# Side-chain swaps in a nanobody against nicotinamidase

The target was nicotinamidase from *Malacoplasma iowae*.

Target sequence: MSENKVNKFYKENSALIVVDMQNDFYVGGSLEVNGIQNILKPLKILIEKAILENVKIIFTKDNHPSNHISFSKWPKHCIKSTFGSLIIDDLNQYKKDLIVHKGEEKDIENYSCFFNGNDFSELKYFLENNKINNLYFCGVAGEYCVKFSALDAKKFNFNVFLIKNAICCIDKTFDLNLIDKEIKVI

Starting nanobody, numbered sequentially along the chain: QVQLQESGGGLVQPGGSLRLSCAASGFTVSDYDMSWVRQAPGEGREWVSSILKSRGLTFYAKSVKGRFTIARDNVKNTLYLLMDSLKSDDTAVYYCAKFDPKSRSFLVSWGQGTQVTVSS

A model of the two together, with the target as the first chain:
Amino acid sequence: MSENKVNKFYKENSALIVVDMQNDFYVGGSLEVNGIQNILKPLKILIEKAILENVKIIFTKDNHPSNHISFSKWPKHCIKSTFGSLIIDDLNQYKKDLIVHKGEEKDIENYSCFFNGNDFSELKYFLENNKINNLYFCGVAGEYCVKFSALDAKKFNFNVFLIKNAICCIDKTFDLNLIDKEIKVI
Amino acid sequence: QVQLQESGGGLVQPGGSLRLSCAASGFTVSDYDMSWVRQAPGEGREWVSSILKSRGLTFYAKSVKGRFTIARDNVKNTLYLLMDSLKSDDTAVYYCAKFDPKSRSFLVSWGQGTQVTVSS
């Protein structure tokens, strides 16, 4: 018997992780990722598909104290309680099943969304409690927070997917396929 | 062993130029993101400029953009800061920094610093 298949994008037991779509990384921000405006439409499509398919939607945020160690490398960005740290307005209408904060301890950089300071963030517990094993990453920056989050996800035995057209890299020549041979770029 | 040695500071008049050097040993400068950070008397550290390890993308603080240039020389294994149109507000100790991002740690290696003084 042939059956009509629903054109589903996400695998069963999946989450969409939207990495650091914040004002300071967006157009006009203090640490603008060049070309980030080009991923907004694909990113909205991913979120809307996740809503339709009942996929968990998780947003991550850098949330730095004003004297954070990362400001020895980057312009000041995503300072706690500032406009720069807020998720961009274009994404506020969407439900968020979890908002993960990272980079809150002065002397510790957390590129990976699995950690905040020296501790696990809420992310790993949330994923396990909801029996999620497939993670789809989008957002910024591809060679930093997205890359390190994806590598930790693989280390924790999740199936990892990077959504190429919804990831923006600081270096436009960066090849997401070179991050890890078992991480799938779609 | 990772070592960073800054040099090239000194006394200069407003509008003058200096070239700072950061000689590196124990690692290759093009393999790491690197920056210049300065500290004026009685103030906290202020980020000046960074160069990324990939194809050498550069970033500048607003206060120095258009006047300062960060560069590296892979043959000499040295990071540079070329400073033009110097102002009294540029007076500070300048440090170079090497960044080694790990998933749980953020290793920063600093040099000893070189003094830049801009006075009339």
């Amino acid at each position: 018997m042939s059956e009509n298949k629903v054109n589903k994008f996400y695998k069963e037991n999946s989450a969409l992780i939207v990495v650091d779509m914040q004002n300071d990384f967006y157009v006009g921000g203090s640490l603008e990722v060049n070309g980030i405006q080009n991923i907004l439409k694909p990113l909205k499509i991913l979120i809307e598909k996740a809503i339709l398919e009942n996929v968990k939607i998780i947003f991550t945020k850098d949330n730095h104290p004003s004297n954070h160690i990362s400001f020895s490398k980057w312009p000041k960005h995503c300072i706690k309680s500032t406009f720069g740290s807020l998720i961009i307005d274009d994404l506020n209408q969407y439900k968020k099943d979890l908002i993960v904060h990272k980079g809150e301890e002065k002397d510790i950089e957390n590129y990976s969304c699995f950690f905040n300071g020296n501790d696990f963030s809420e992310l790993k517990y949330f994923l396990e409690n909801n029996k999620i094993n497939n993670l789809y990453f989008c957002g910024v920056a591809g060679e930093y927070c997205v890359k390190f989050s994806a590598l930790d996800a693989k280390k924790f035995n999740f199936n990892v997917f990077l959504i190429k057209n919804a990831i923006c890299c600081i270096d436009k020549t960066f090849d997401l396929n070179l991050i890890d041979k078992e991480i799938k770029v779609i | 062993q990772v070592q960073l040695q800054e040099s090239g500071g000194g006394l200069v008049q407003p509008g003058g130029s200096l070239r700072l050097s950061c000689a590196a040993s124990g690692f290759t400068v093009s393999d790491y993101d690197m920056s210049w950070v300065r500290q004026a008397p009685g103030e906290g550290r202020e980020w000046v400029s960074s160069i990324l390890k990939s194809r050498g993308l550069t970033f500048y603080a607003k206060s120095v953009k258009g006047r300062f240039t960060i560069a590296r020389d892979n043959v000499k294994n040295t990071l540079y800061l070329l400073m033009d149109s110097l102002k009294s507000d540029d007076t500070a100790v300048y440090y170079c920094a090497k960044f080694d991002p790990k998933s749980r740690s953020f290793l920063v290696s600093w040099g000893q610093g070189t003094q830049v003084t801009v006075s009339s």

All structures and binding outcomes here came from computation, and none was measured.

## Round 1: L52N

The first swap, L52N in CDR2, sharply decreased predicted affinity. Leu52 had rested against the target's Trp74, whereas the asparagine variant could not be placed on the target with confidence. Asparagine is similar in size but polar, so it probably made a poor partner for the indole ring. The starting design remained the template, the best design so far.

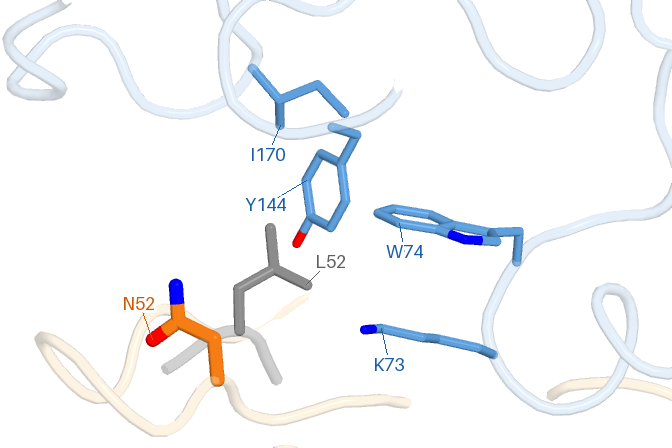
L52N near target Trp74, Tyr144 and Ile170, with the old side chain gray, the new one orange and target residues blue. These views use one predicted model apiece and draw its polar contacts as dashes; the text counts only contacts that most of the models share.

## Round 2: D33Y+S50D

D33Y+S50D was expected to be a much weaker binder and was dropped. In CDR1, Asp33 had formed a salt bridge with target Lys73 and a hydrogen bond to target Tyr144. In CDR2, Ser50 had hydrogen-bonded to that lysine's backbone. No reliable complex emerged, and either swap could have been responsible: tyrosine lacks the charge, and aspartate normally cannot donate a hydrogen bond.

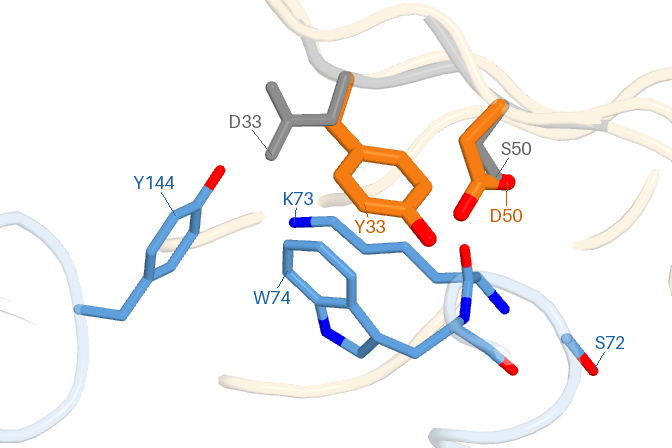
D33Y+S50D laid onto the template's pose, near target Lys73 and Tyr144.

## Round 3: S50F+F106T

With S50F+F106T, predicted affinity decreased steeply, so the template stood. Phenylalanine replaced the small hydroxyl that had reached the backbone of target Lys73, while threonine removed a CDR3 ring that had lain against target Ile69, Ser70 and Glu109. The binding mode became uncertain. Crowding at position 50 was plausible, but the pairing left it unproven.

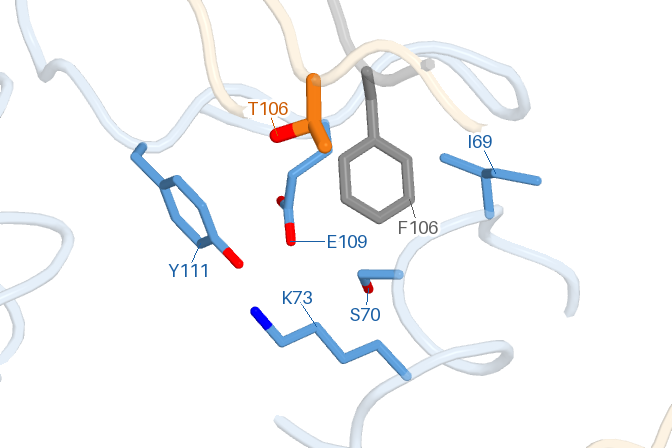
F106T beside target Ile69, Ser70 and Glu109.

## Round 4: F99H

F99H, in CDR3, gave a far weaker predicted binder and was set aside. Phe99 had covered target Ser72 and Lys73, and the histidine variant found no dependable pose. Histidine is also aromatic, but smaller and more polar, which suggested that this position needed a broad nonpolar face.

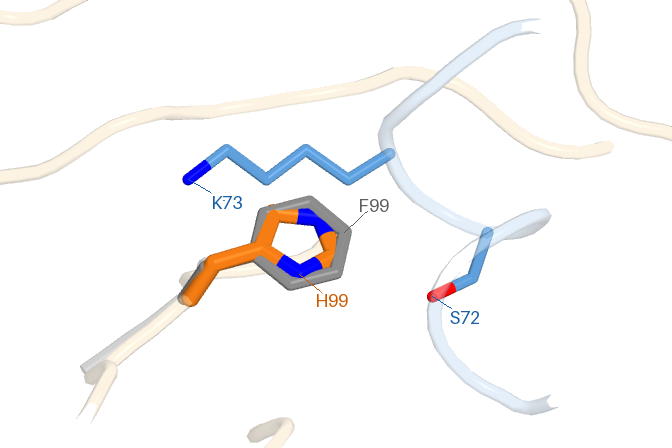
F99H beside target Ser72 and Lys73.

## Round 5: R104L

R104L left predicted affinity about the same. Farther along CDR3, Arg104 had leaned on target Phe115. Leucine kept that contact and added a hydrogen bond from its backbone to target Asn110. The positive charge therefore seemed dispensable, but with no clear gain, the template kept arginine.

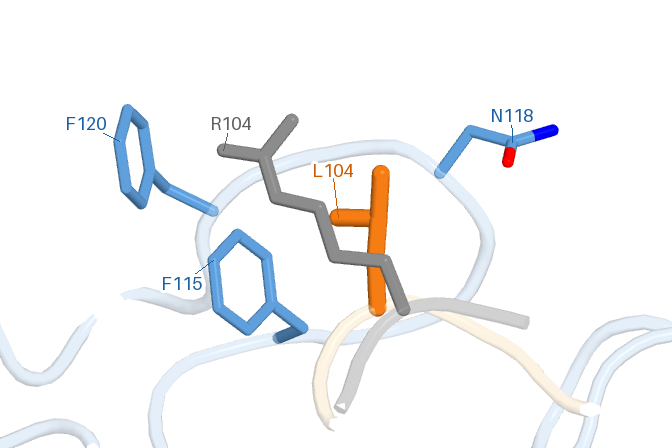
R104L near target Phe115, Asn118 and Phe120.

## Round 6: L52Y

Back in CDR2, L52Y brought a large decrease in predicted affinity and was not kept. Leucine's contact with target Trp74 gave way to a complex too uncertain to interpret. Taken with the asparagine result, this pointed to a preference for a moderately sized aliphatic side chain over a polar or bulky one.

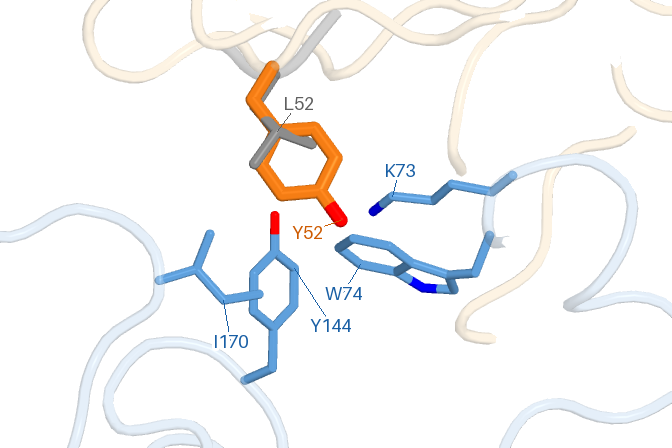
L52Y laid onto the template's pose, near target Trp74, Tyr144 and Ile170.

## Round 7: L57H

The L57H variant was expected to be a weaker binder, and leucine stayed. In CDR2, Leu57 had touched target Ile170 and Asp171, while histidine reached only Ile170. Over in CDR3, Pro101 also lost contact with target Tyr111 and Phe148. The flat, polar ring may have fitted less well and shifted the nanobody's seating.

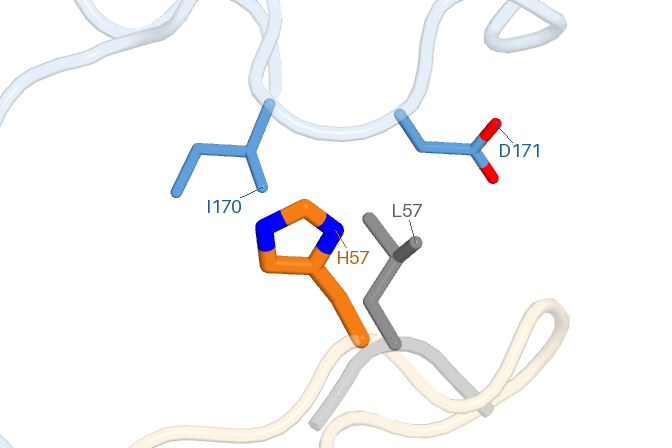
L57H beside target Ile170 and Asp171.

## Round 8: D33W

Predicted affinity decreased greatly with D33W, which was discarded. Tryptophan could not reproduce Asp33's salt bridge to target Lys73, and it displaced the carboxylate that had bonded to target Tyr144. No trustworthy pose resulted. This single swap showed that position 33 was sensitive on its own, though it did not separate lost charge from added bulk.

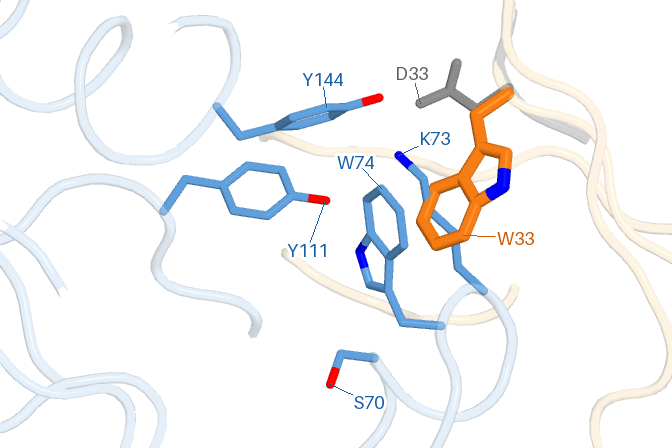
D33W laid onto the template's pose, near target Lys73, Trp74 and Tyr144.

## Round 9: R104N

R104N increased predicted affinity and became the template. Where arginine had met target Phe115, Asn104 lay against target Ser112 and Phe148 and formed a backbone-to-backbone hydrogen bond with target Tyr111. The binder's Ser105 gained a hydrogen bond to the backbone of target Glu109, and its Phe106 reached target Lys73.

In exchange, Asp33 lost its bond to target Tyr144, and Pro101 left target Tyr111 and Phe148. The short polar side chain may have let CDR3 settle differently, in a way that neither arginine nor leucine favored.

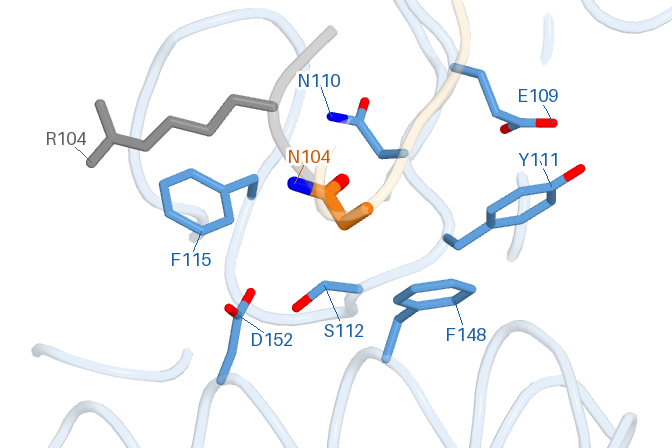
R104N with the old binder laid onto the new pose, near target Tyr111, Ser112, Phe115 and Phe148.

## Round 10: F59P+F99D

Against this new template, F59P+F99D was expected to be a far weaker binder and went no further. Phe59 in CDR2 had contacted target Leu31 and Trp74, and Phe99 had covered target Ser72 and Lys73. Without these rings, the pose was unresolved. Proline could have distorted the strand, and aspartate could have put a charge somewhere poorly solvated, but their effects were inseparable.

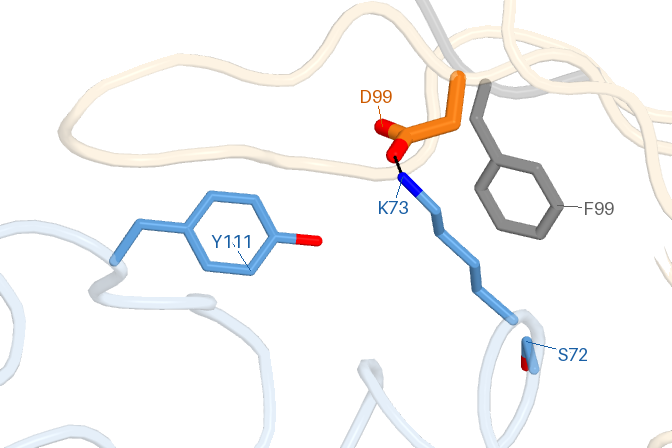
F99D near target Ser72, Lys73 and Tyr111.

## Round 11: R55Y

R55Y caused a steep decrease in predicted affinity, leaving the template unchanged. Arg55 in CDR2 had made a salt bridge with target Asp171 and touched target Thr173. The tyrosine variant could not be positioned reliably. Losing the charge was one possible cause, and fitting a rigid ring into this part of the loop was another.

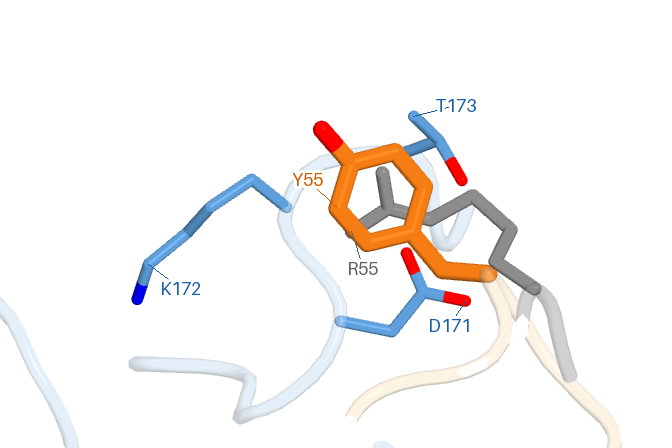
R55Y beside target Asp171, Lys172 and Thr173.

## Round 12: K102S+F106I

K102S+F106I, both in CDR3, was expected to be a stronger binder, and both swaps were carried forward. Lys102 had lacked a steady partner, and serine only grazed target Tyr111 and Phe148. Ile106 kept the ring's contacts with target Ile69 and Glu109 but gave up Lys73 and Tyr111.

Elsewhere, Asp33 regained its hydrogen bond to target Tyr144, and Pro101 returned to target Tyr111. However, Asn104 lost the contacts it had gained in round 9, and the binder's Lys53 approached the like-charged target Lys147. Smaller side chains may have eased the loop's fit, but these mixed changes neither explained the gain clearly nor singled out either swap.

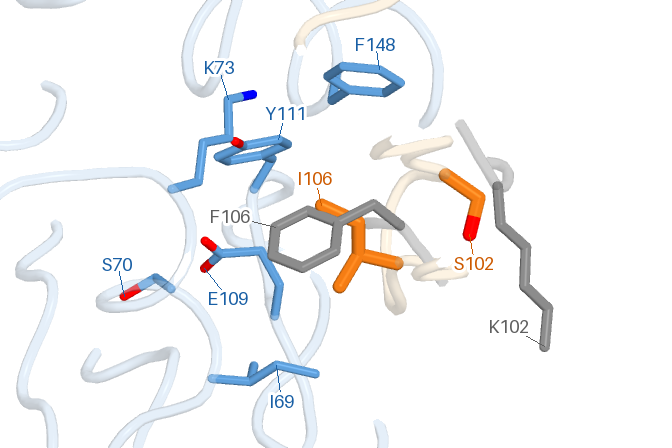
K102S+F106I near target Ile69, Glu109, Tyr111 and Phe148.

## Round 13: R55G+L57V

Predicted affinity increased with R55G+L57V, and this CDR2 pair entered the template. Gly55 gave up arginine's salt bridge to target Asp171 and contact with Thr173, and instead hydrogen-bonded to Asp171 through its backbone. Val57 preserved leucine's contacts with target Ile170 and Asp171.

Nearby, Leu52 now reached target Tyr144 and Ile170, Asp33 nestled against that tyrosine, and Lys53 was no longer close to target Lys147. A trimmer, more flexible loop plausibly seated better, although the credit belonged to the pair. With the salt bridge dispensable here, bulk became the likelier explanation for R55Y.

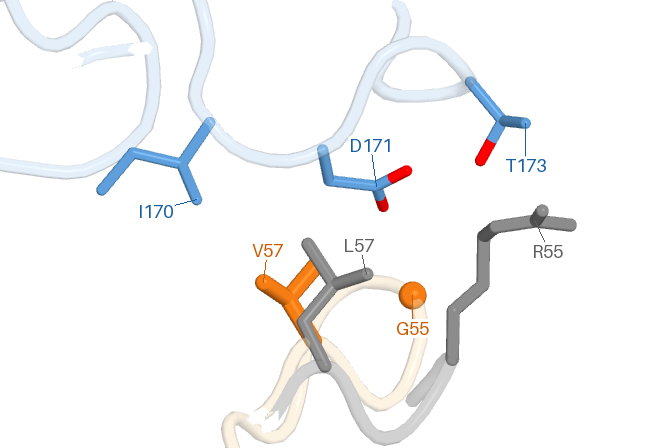
R55G+L57V beside target Ile170, Asp171 and Thr173.

## Round 14: S54E+S103G

A large decrease in predicted affinity followed S54E+S103G, and neither swap was kept. Ser54 in CDR2 had hydrogen-bonded to target Asp171. Ser103 in CDR3 had paired its backbone with those of target Tyr111 and Ser112, touched Phe115 and hydrogen-bonded to Asp152. The variant had no convincing pose. Glutamate may have been repelled by target Asp171, while glycine removed a hydroxyl and may have loosened CDR3.

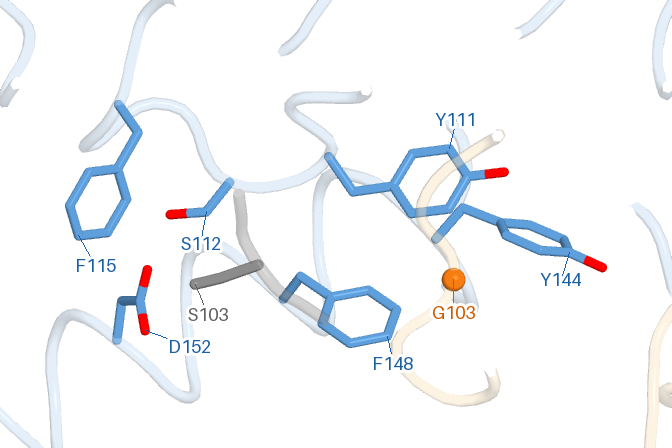
S103G laid onto the template's pose, near target Tyr111, Ser112, Phe115 and Asp152.

## Round 15: S35T+N104S

S35T+N104S was expected to be a much weaker binder, so the template held. In CDR1, Ser35 had hydrogen-bonded to the backbone of target Ser72, whereas threonine sat against Lys73 instead. Ser104 kept asparagine's contact with target Phe115 and bonded through its backbone to Asn110.

Meanwhile, Ser103 lost its backbone bond to target Tyr111, and Ile106 came away from target Ile69. Even conservative swaps could apparently upset the hydrogen-bond geometry, though which mattered more was unclear.

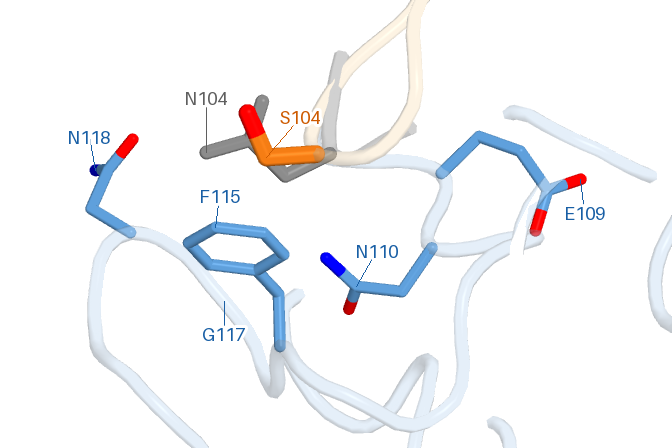
N104S near target Asn110 and Phe115.

## Round 16: F59N+S102R

F59N+S102R decreased predicted affinity by a wide margin and was rejected. Phe59 had spanned target Leu31, Trp74, Pro75 and Ile170, but asparagine merely brushed Trp74. Arg102 traded serine's faint contacts for no steady partner.

Although Ile106 reached target Tyr111, Pro101 lost that residue, and Ser103 lost its backbone bonds to target Tyr111 and Ser112. Both the uncovered hydrophobic patch and the disturbed CDR3 could have contributed.

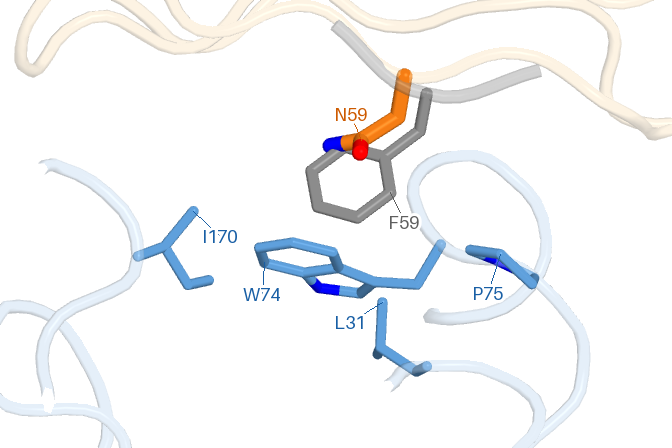
F59N near target Leu31, Trp74, Pro75 and Ile170.

## Round 17: S50W+F99Q

The expectation for S50W+F99Q was a far weaker binder, and the template stayed. The swaps removed the hydroxyl bonded to target Lys73's backbone and the ring covering target Ser72 and Lys73, leaving no well-defined complex. Crowding by tryptophan and the polarity of glutamine both fitted earlier results, but position 50 had never been changed alone.

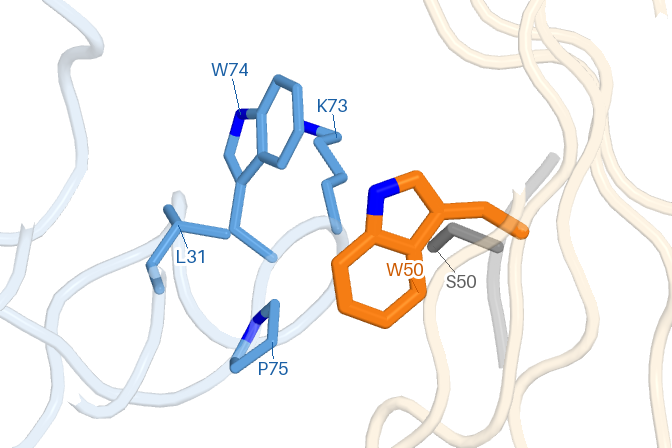
S50W near target Leu31, Lys73, Trp74 and Pro75.

## Round 18: V57Y

With V57Y, predicted affinity decreased, and valine was retained. Tyrosine kept valine's contacts with target Ile170 and Asp171 and added a hydrogen bond to the Ile170 backbone. Yet Phe59 lost target Ile170, and Ile106 lost target Ile69. As with histidine, a ring here seemed to cost contacts elsewhere, and the extra bond did not compensate.

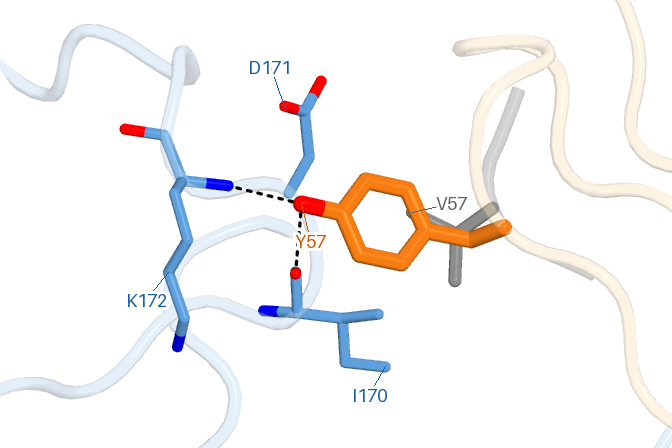
V57Y beside target Ile170, Asp171 and Lys172.

## R55G+L57V+K102S+R104N+F106I

The template from round 13 was the best design overall. It had a confidently modelled interface and was expected to be a much stronger binder than the start.

Final sequence: QVQLQESGGGLVQPGGSLRLSCAASGFTVSDYDMSWVRQAPGEGREWVSSILKSGGVTFYAKSVKGRFTIARDNVKNTLYLLMDSLKSDDTAVYYCAKFDPSSNSILVSWGQGTQVTVSS

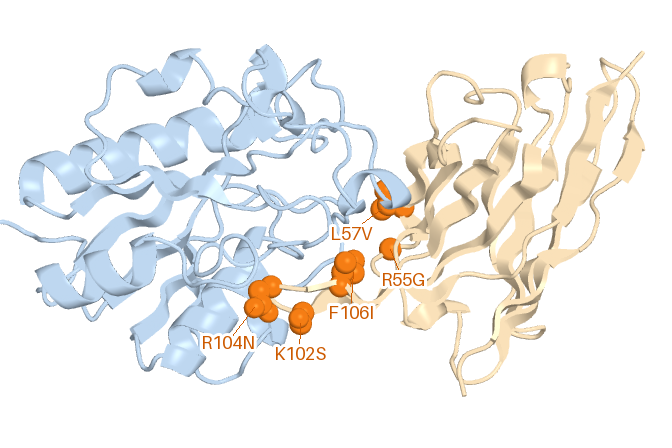
The whole final complex, with the target pale blue, the binder pale orange and side chains that differ from the start as orange spheres.

## What the predictions favored

The interface centered on target Ser72 through Pro75. Here the predictions favored an acidic Asp33 for target Lys73, an aliphatic Leu52 for target Trp74, and a nonpolar ring at 99. Paired swaps also supported an aromatic Phe59 and small hydrogen-bonding serines at 35 and 50. The binder's framework residues Val37, Trp47 and Trp110 met the same stretch but were never varied.

Around that center, compact residues were favored. Ser54, Gly55 and Val57 fitted against target Ile170 and Asp171. In CDR3, Ser103 and Ser105 paired with the target's backbone, Asn104 met target Phe115, and Ile106 covered target Ile69.

The predictions argued against bulky aromatics at 33, 52 and 55, rings at 57, and polar replacements at 52 and 99. Less directly, they disfavored enlarging Ser35 or Ser50, losing the ring at 59, putting an acid beside target Asp171, and disturbing the backbone bonds of Ser103.